Editing a minibinder against a Mesorhizobium transcriptional regulator

The target is a transcriptional regulator from Mesorhizobium, possibly a single domain of it: MATDIGSDVKPDKISLRPVIGLTEGLSKGDLEQITIEAIRTHRRLRDAADTRCEEWRQTLSTEALDTVGPARIAYVVAMIEMHAQQAALSTLLDLLGHVPSVPAD

The starting binder is a 79-residue minibinder: SELAKVDPKKAIKVVEKFLKIAEQNHSFREKMFLYAWKIRKSEEKYVANYLMRKVAKAGDAESAKKILEEILKELKELQ

The predicted pose of the binder on its target:
Amino acid sequence: MATDIGSDVKPDKISLRPVIGLTEGLSKGDLEQITIEAIRTHRRLRDAADTRCEEWRQTLSTEALDTVGPARIAYVVAMIEMHAQQAALSTLLDLLGHVPSVPAD
Amino acid sequence: SELAKVDPKKAIKVVEKFLKIAEQNHSFREKMFLYAWKIRKSEEKYVANYLMRKVAKAGDAESAKKILEEILKELKELQ
């Protein structure tokens, strides 16, 4: 699997090359719209991670000590997805050169 | 050790900014990420990235604040 590669290449570096290639030649307005959508995606992933965190927190009040249950795993997965998407967002921000305004924060 | 690459006074300023963001609660991860991006061309980026990794497992802003307060205490002891 890609994660089996014990290299110095960070996961976000791997993700960055496809983003650069896919956005090559786009106008600044189109790139801005793509970046706005990436910020909205980040907020959706954050909200999902927050929900999983709350579900996990509730199991701590009733669950046996020292177990890693499905709630903890679901939280970890949601957090990984959010952080991986942030790498793509960081590249889009580098390409765009500024943070666009995205209402509904 | 990662913080050793950065002047402690500069590192303290970054930790204090992260604490202010955590105190705002709402959207604290997005705000921390955007702040780290805004300072990406300075040596302080090492501190921001370190802090983001340390708070990654925090489930809410209060937990993130506690982690940041411990790091701030360690940095002030280096002063």
């Amino acid at each position: 699997m890609a994660t089996d590669i014990g290299s110095d290449v960070k996961p976000d570096k791997i993700s960055l090359r496809p983003v650069i290639g896919l956005t090559e030649g786009l106008s600044k307005g189109d790139l801005e719209q793509i970046t706005i959508e990436a910020i909205r995606t980040h907020r959706r992933l954050r909200d999902a991670a927050d929900t999983r965190c709350e579900e996990w927190r509730q199991t701590l009040s009733t669950e046996a000590l020292d177990t890693v249950g499905p709630a903890r795993i679901a939280y970890v997965v949601a957090m990984i997805e959010m952080h991986a998407q942030q790498a793509a967002l960081s590249t889009l921000l580098d390409l765009l050169g500024h943070v666009p305004s995205v209402p509904a924060d | 050790s990662e913080l050793a690459k950065v002047d402690p006074k500069k590192a303290i300023k970054v930790v204090e900014k992260f604490l202010k963001i955590a105190e705002q609660n709402h959207s604290f991860r997005e705000k921390m990420f955007l702040y780290a991006w805004k300072i990406r061309k300075s040596e302080e980026k090492y501190v921001a990235n370190y802090l983001m990794r340390k708070v990654a497992k925090a489930g809410d802003a209060e937990s993130a604040k506690k982690i940041l307060e411990e790091i701030l205490k360690e940095l002030k002891e280096l002063q």

None of these binders has been made or tested; all structures and binding effects are predictions.

Trial 1. What do Arg29Trp, Glu30Gln and Lys38Leu do in the binder's second helix?

Result: Predicted affinity rises sharply, and all three edits enter the running best. The binder shifts position. Where Arg29 lay against target Met79 and Met82, Trp29 rests on target Arg46, an aromatic ring being a natural partner for arginine's flat end. Gln30 trades Glu30's salt bridges to target Arg43 and Arg46 for hydrogen bonds to target His42 and the Ile39 backbone. Leu38, like the lysine, only grazes target Val99.

Elsewhere, binder Ile21 and Gln24 gain contacts with the target loop spanning Val99 to Val102, while binder Ser27 loses a hydrogen bond and Asp60 a salt bridge. No single edit can take the credit.

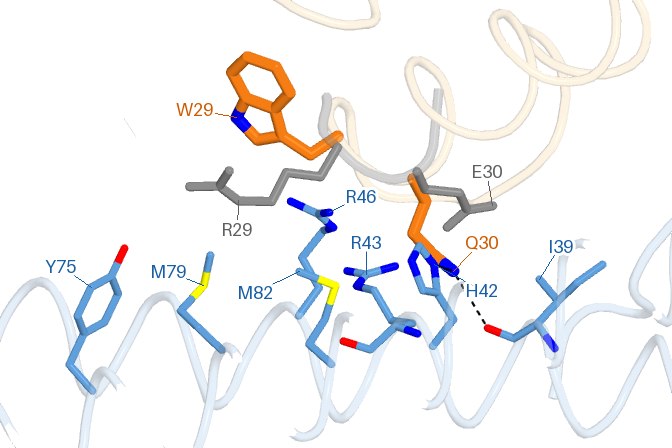
Glu30Gln and Arg29Trp, with old side chains in gray, new ones in orange, and target residues including His42, Arg43 and Arg46 in blue. In every panel, a dashed line is a polar contact in that particular model; a bond that most other predictions lack is treated as absent in the text.

Trial 2. How about His26Phe and Ser27Pro in the loop before the second helix, with Lys54Gln in the third helix?

Result: The calculation strongly disfavors the set. In the running best, His26 touches target Val102, Ser27 touches target Arg43, and Lys54 has no lasting target partner. The variant cannot be placed reliably, so the cause is unclear.

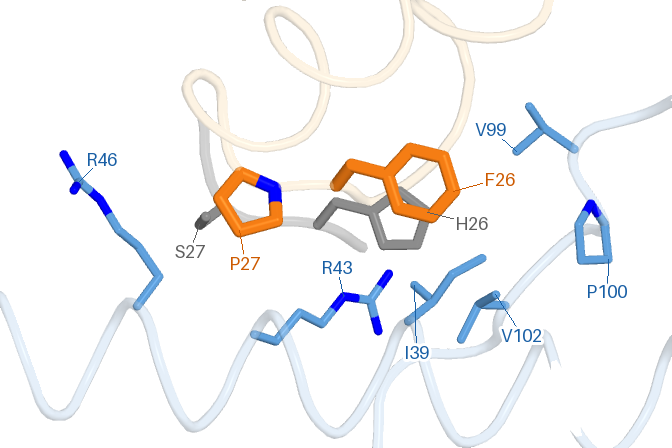
His26Phe and Ser27Pro beside target Arg43, Arg46 and Val102.

Trial 3. What if Ser27Pro comes with Trp29Gln and Gln30Glu?

Result: Predicted affinity falls steeply. Pro27 only brushes target Arg43, and Gln29 still meets target Arg46, but without a broad ring. Glu30 forms a salt bridge to target Arg43 in place of glutamine's hydrogen bonds, and binder Phe33 loses touch with target His42. Pairing charges apparently does not make up for these losses.

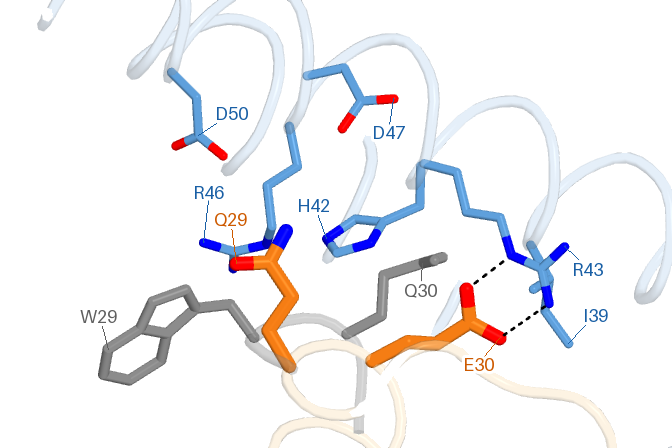
Gln30Glu and Trp29Gln with target Ile39, His42, Arg43 and Arg46.

Trial 4. How does the second helix take Gln30Arg, Leu38Asn and Lys41Thr?

Result: By the model, this variant is far less likely to bind, and its placement is uncertain. Thr41 cannot keep Lys41's salt bridge to target Asp94, and Arg30 would bring positive charge near target Arg43. Either could contribute.

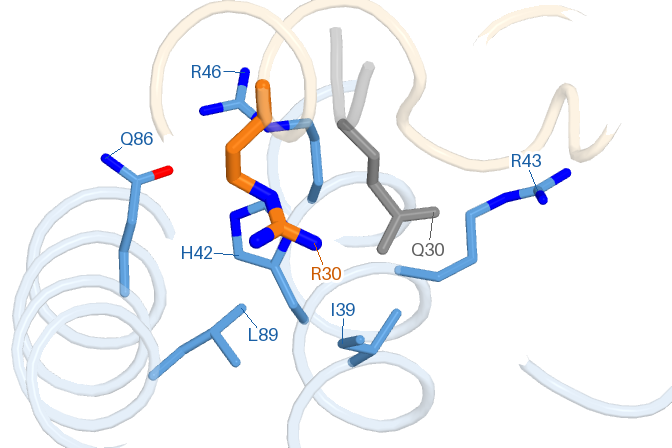
Gln30Arg laid onto the earlier pose, near target Ile39, His42 and Arg43.

Trial 5. What comes of Gln24Val in the loop, with Gln30Ser and Leu34Lys in the second helix?

Result: The combination is predicted to be very harmful. No dependable complex emerges, but the old contacts suggest reasons. Valine's side chain cannot replace Gln24's hydrogen bond to the target Val102 backbone, serine may be too short to reach Gln30's partners, and lysine puts a charge where Leu34 covered target Val99.

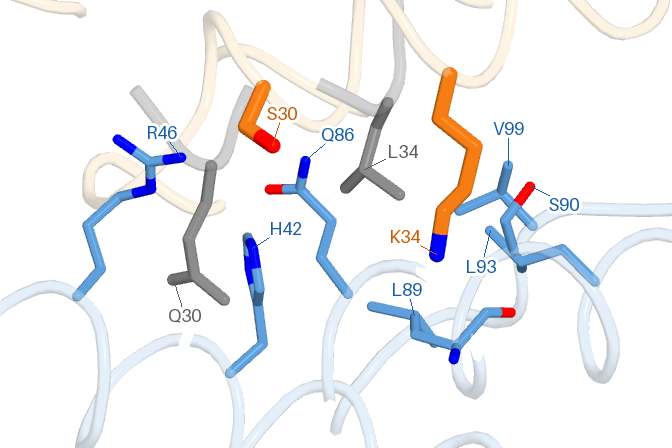
Gln30Ser and Leu34Lys overlaid on the earlier pose, with target His42, Leu93 and Val99.

Trial 6. What about Glu16Lys in the binder's first helix and Ile39Ala in its second?

Result: Predicted affinity drops a long way. Neither position touches the target steadily, before or after. Binder Asn25 gains a backbone hydrogen bond to target Arg43 and Leu38 settles against target Val99, while Ser27 leaves target Arg43. These contacts do not explain the drop.

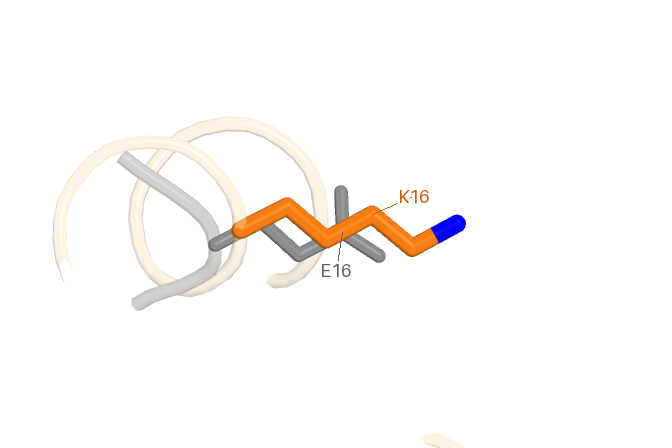
Glu16Lys, with no target residue close enough to draw.

Trial 7. How do His26Tyr in the loop and Gln30Glu and Arg40Tyr in the second helix fare?

Result: They are heavily disfavored by the calculation, which finds no trustworthy binding position. The edits replace His26 at target Val102 and Arg40, which hydrogen bonds to target Ser90. Glutamate also lacks Gln30's side-chain hydrogen bond donor, a possible cost shared with trial 3.

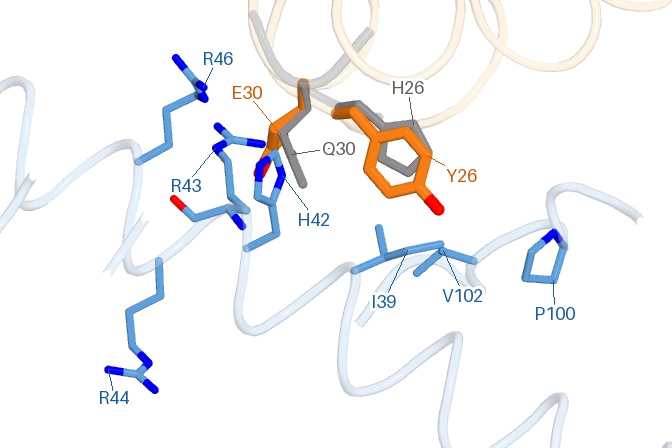
Gln30Glu and His26Tyr set on the earlier pose, with target Ile39, His42, Arg43 and Val102.

Trial 8. What happens with Gln24Gly in the loop, plus Leu38His and Lys41His in the second helix?

Result: Binding becomes much less likely, by the model, and the arrangement is unresolved. Glycine removes the side chain that reached target Ser101 and Val102, and the mostly neutral histidine is probably a poor substitute for Lys41 opposite target Asp94. Leu38 had little contact to lose.

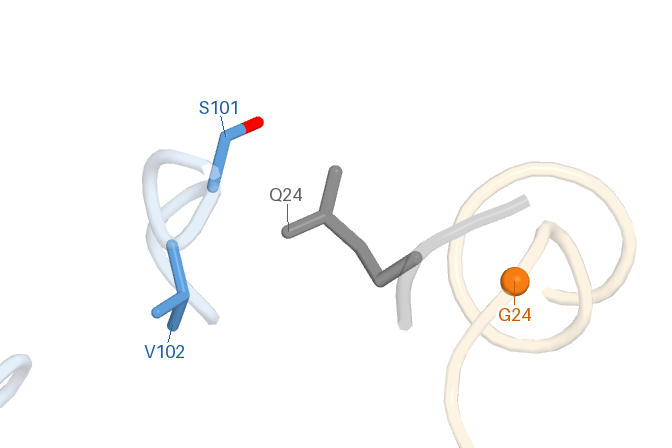
Gln24Gly laid onto the earlier pose, beside target Ser101 and Val102.

Trial 9. What do the loop edits His26Phe and Ser27Pro do by themselves?

Result: The pair is predicted to be very harmful. With the residues facing target Val102 and Arg43 replaced, the binder again has no reliable placement. The loss in trial 2 therefore does not require Lys54Gln, though the two loop edits remain unseparated.

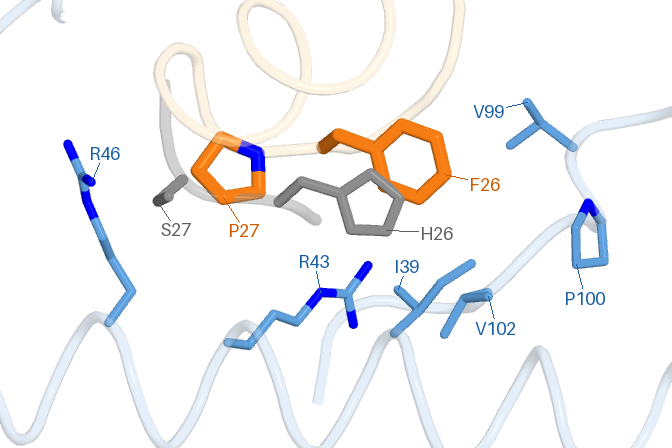
His26Phe and Ser27Pro near target Ile39, Arg43 and Val102.

Trial 10. What follows from Phe33Tyr, Trp37Phe and Lys41Val, along one face of the second helix?

Result: Predicted affinity falls sharply, leaving no clear binding mode. Phe33 nestles among target His42, Gln86, Leu89, Ser90 and Leu93, where an added hydroxyl may not fit. Trp37 covers target Leu93 and Gly97 to Val99 and hydrogen bonds to target Asp94. Phenylalanine cannot make that bond, and Val41 gives up the salt bridge to the same aspartate.

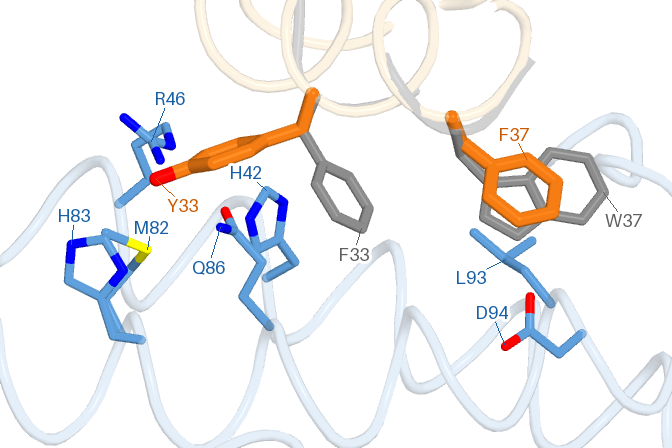
Trp37Phe and Phe33Tyr overlaid on the earlier pose, with target His42, Gln86, Leu93 and Asp94.

Trial 11. How about Phe33Asp and Leu34Asn, midway along that helix?

Result: The calculation strongly disfavors them and settles on no definite complex. Small polar groups replace the nonpolar side chains covering target Leu89, Leu93 and Val99, probably sacrificing hydrophobic burial.

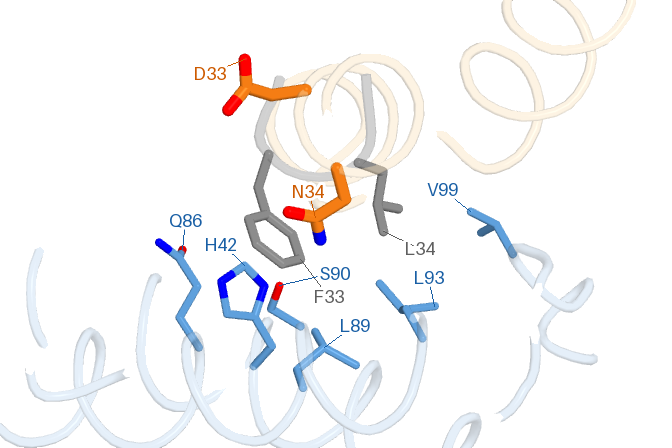
Phe33Asp and Leu34Asn set on the earlier pose, with target Leu89, Leu93 and Val99.

Trial 12. What if His26Gln in the loop accompanies Phe33Ser?

Result: This design is far less likely to bind, by the model, and its contacts cannot be trusted. Serine would leave most of Phe33's space by target Leu89 empty, although changing His26 at target Val102 may also matter.

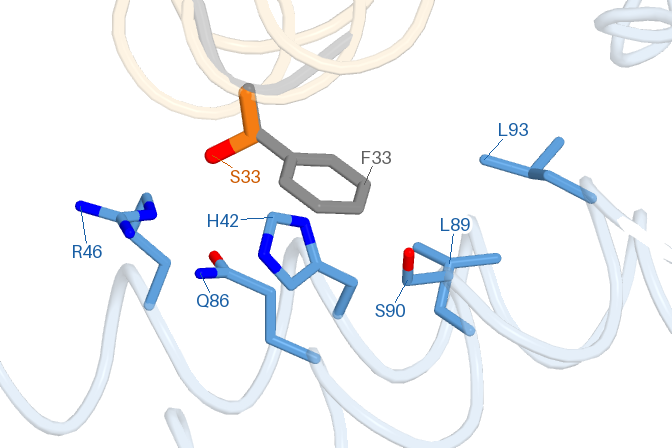
Phe33Ser laid onto the earlier pose, among target His42, Gln86, Leu89 and Leu93.

Trial 13. What comes of Ile21Val in the first helix with Ser27Pro in the loop?

Result: The calculation strongly favors the pair, and both edits join the running best. Val21 keeps the contact with target Val99, and Pro27 the one with target Arg43. Binder Trp29 now also reaches target His42 and Arg43, and Leu38 closes on target Val99. Gln30 keeps its hydrogen bonds but loses its packing, and Phe33 leaves target Ser90.

Proline may stiffen the loop in a useful shape, though its effect is not isolated. Its presence here suggests that the losses in trials 2, 3 and 9 depend on the accompanying edits.

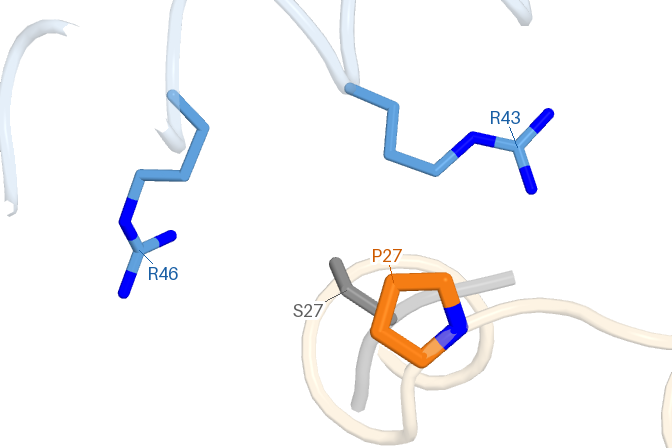
Ser27Pro beside target Arg43 and Arg46.

Trial 14. How do Pro27Arg in the loop and Phe33Met and Leu38Phe in the second helix fare?

Result: They are predicted to be very harmful, with no dependable placement. Arg27 could repel target Arg43, methionine lacks the flat ring that met target His42, Gln86 and Leu89, and Phe38 may crowd target Val99.

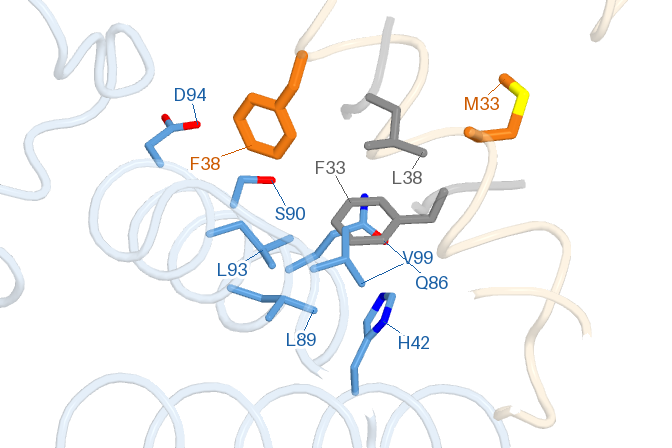
Phe33Met and Leu38Phe overlaid on the earlier pose, with target His42, Leu89 and Val99.

Trial 15. What do Leu34Val and Lys41Asp do in the second helix?

Result: Predicted affinity falls steeply, and the binder's position becomes uncertain. Asp41 would face target Asp94 with a like charge where lysine made a salt bridge. Valine has less reach toward target Val99 and suits helices less than leucine, so both edits are suspects.

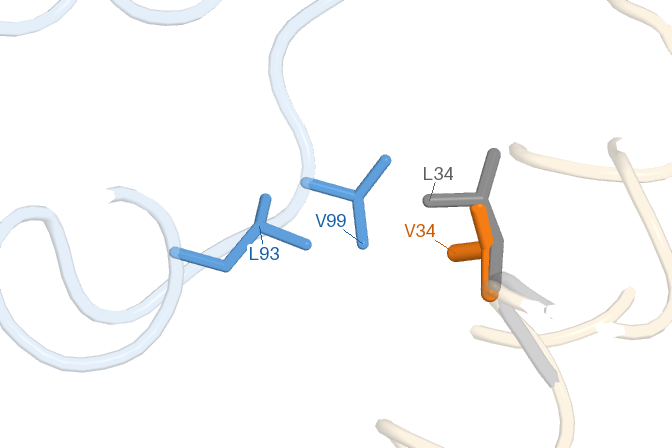
Leu34Val set on the earlier pose, near target Leu93 and Val99.

Trial 16. What about Pro27Ser in the loop, with Trp29Pro and Leu34Phe in the second helix?

Result: The set is heavily disfavored by the calculation. Ser27 only skims target Arg43, and Pro29 keeps target Arg46 but loses His42 and Arg43. Phe34 extends from target Val99 to Ile39 and Leu93, while binder Leu38 loses target Val99 and Gln24 switches backbone partners. Losing the tryptophan plausibly outweighs the added contacts.

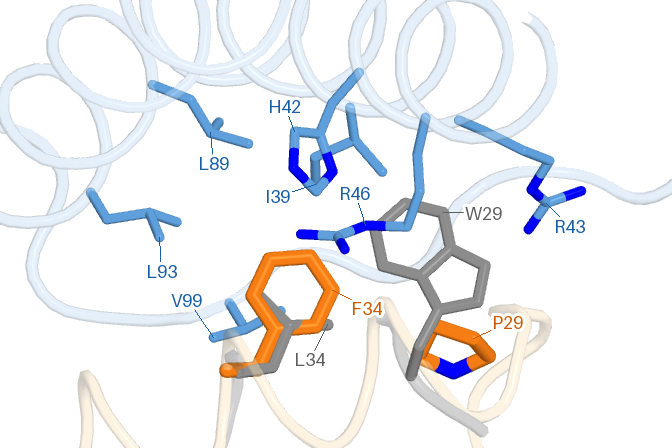
Leu34Phe and Trp29Pro with target Ile39, Arg46, Leu93 and Val99.

Trial 17. How does the second helix take Trp37Thr and Lys41Phe?

Result: By the model, binding is far less likely, and no convincing complex forms. Threonine is probably too small to span target Leu93 and the neighboring loop as Trp37 did, and phenylalanine offers target Asp94 no charge.

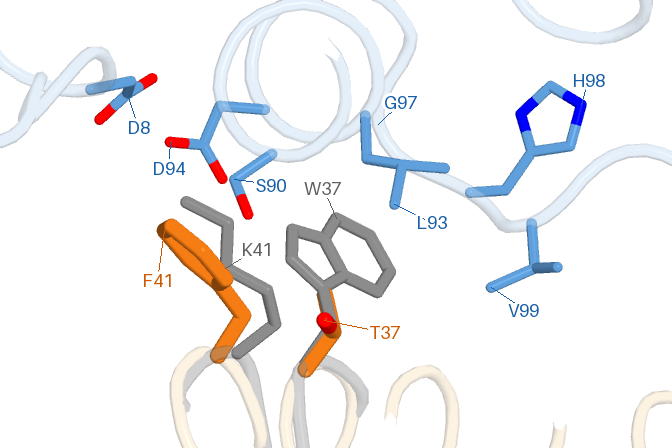
Trp37Thr and Lys41Phe laid onto the earlier pose, with target Leu93, Asp94 and Val99.

The overall best is the design from trial 13. It carries Ile21Val, Ser27Pro, Arg29Trp, Glu30Gln and Lys38Leu, and is predicted to be far more likely to bind than the start: SELAKVDPKKAIKVVEKFLKVAEQNHPFWQKMFLYAWLIRKSEEKYVANYLMRKVAKAGDAESAKKILEEILKELKELQ

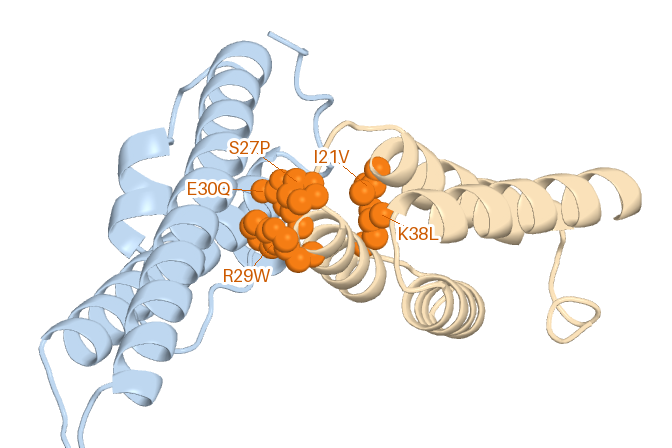
The final complex, with the target in pale blue, the binder in pale orange, and side chains that differ from the start as orange spheres.

The predictions favor a binder whose second helix carries the interface with aromatic side chains: Trp29 against target His42, Arg43 and Arg46, Phe33 against target His42, Gln86 and Leu89, and Trp37 across target Leu93 and the following loop. They also favor matched polar groups, with neutral Gln30 bonding to target His42 and the Ile39 backbone, Gln24 to the target Val102 backbone, and Trp37 and positive Lys41 to target Asp94. Aliphatic residues at binder positions 21, 34 and 38 surround target Val99, while His26 and Pro27 rest on target Val102 and Arg43.

Since the edits come in groups, the cautions are inferences: avoid replacing the binder's three key aromatics or His26, putting charge at position 30 or polar groups at 34, and removing the positive charge at 41. Even binder positions with no steady target contact may not be free to change.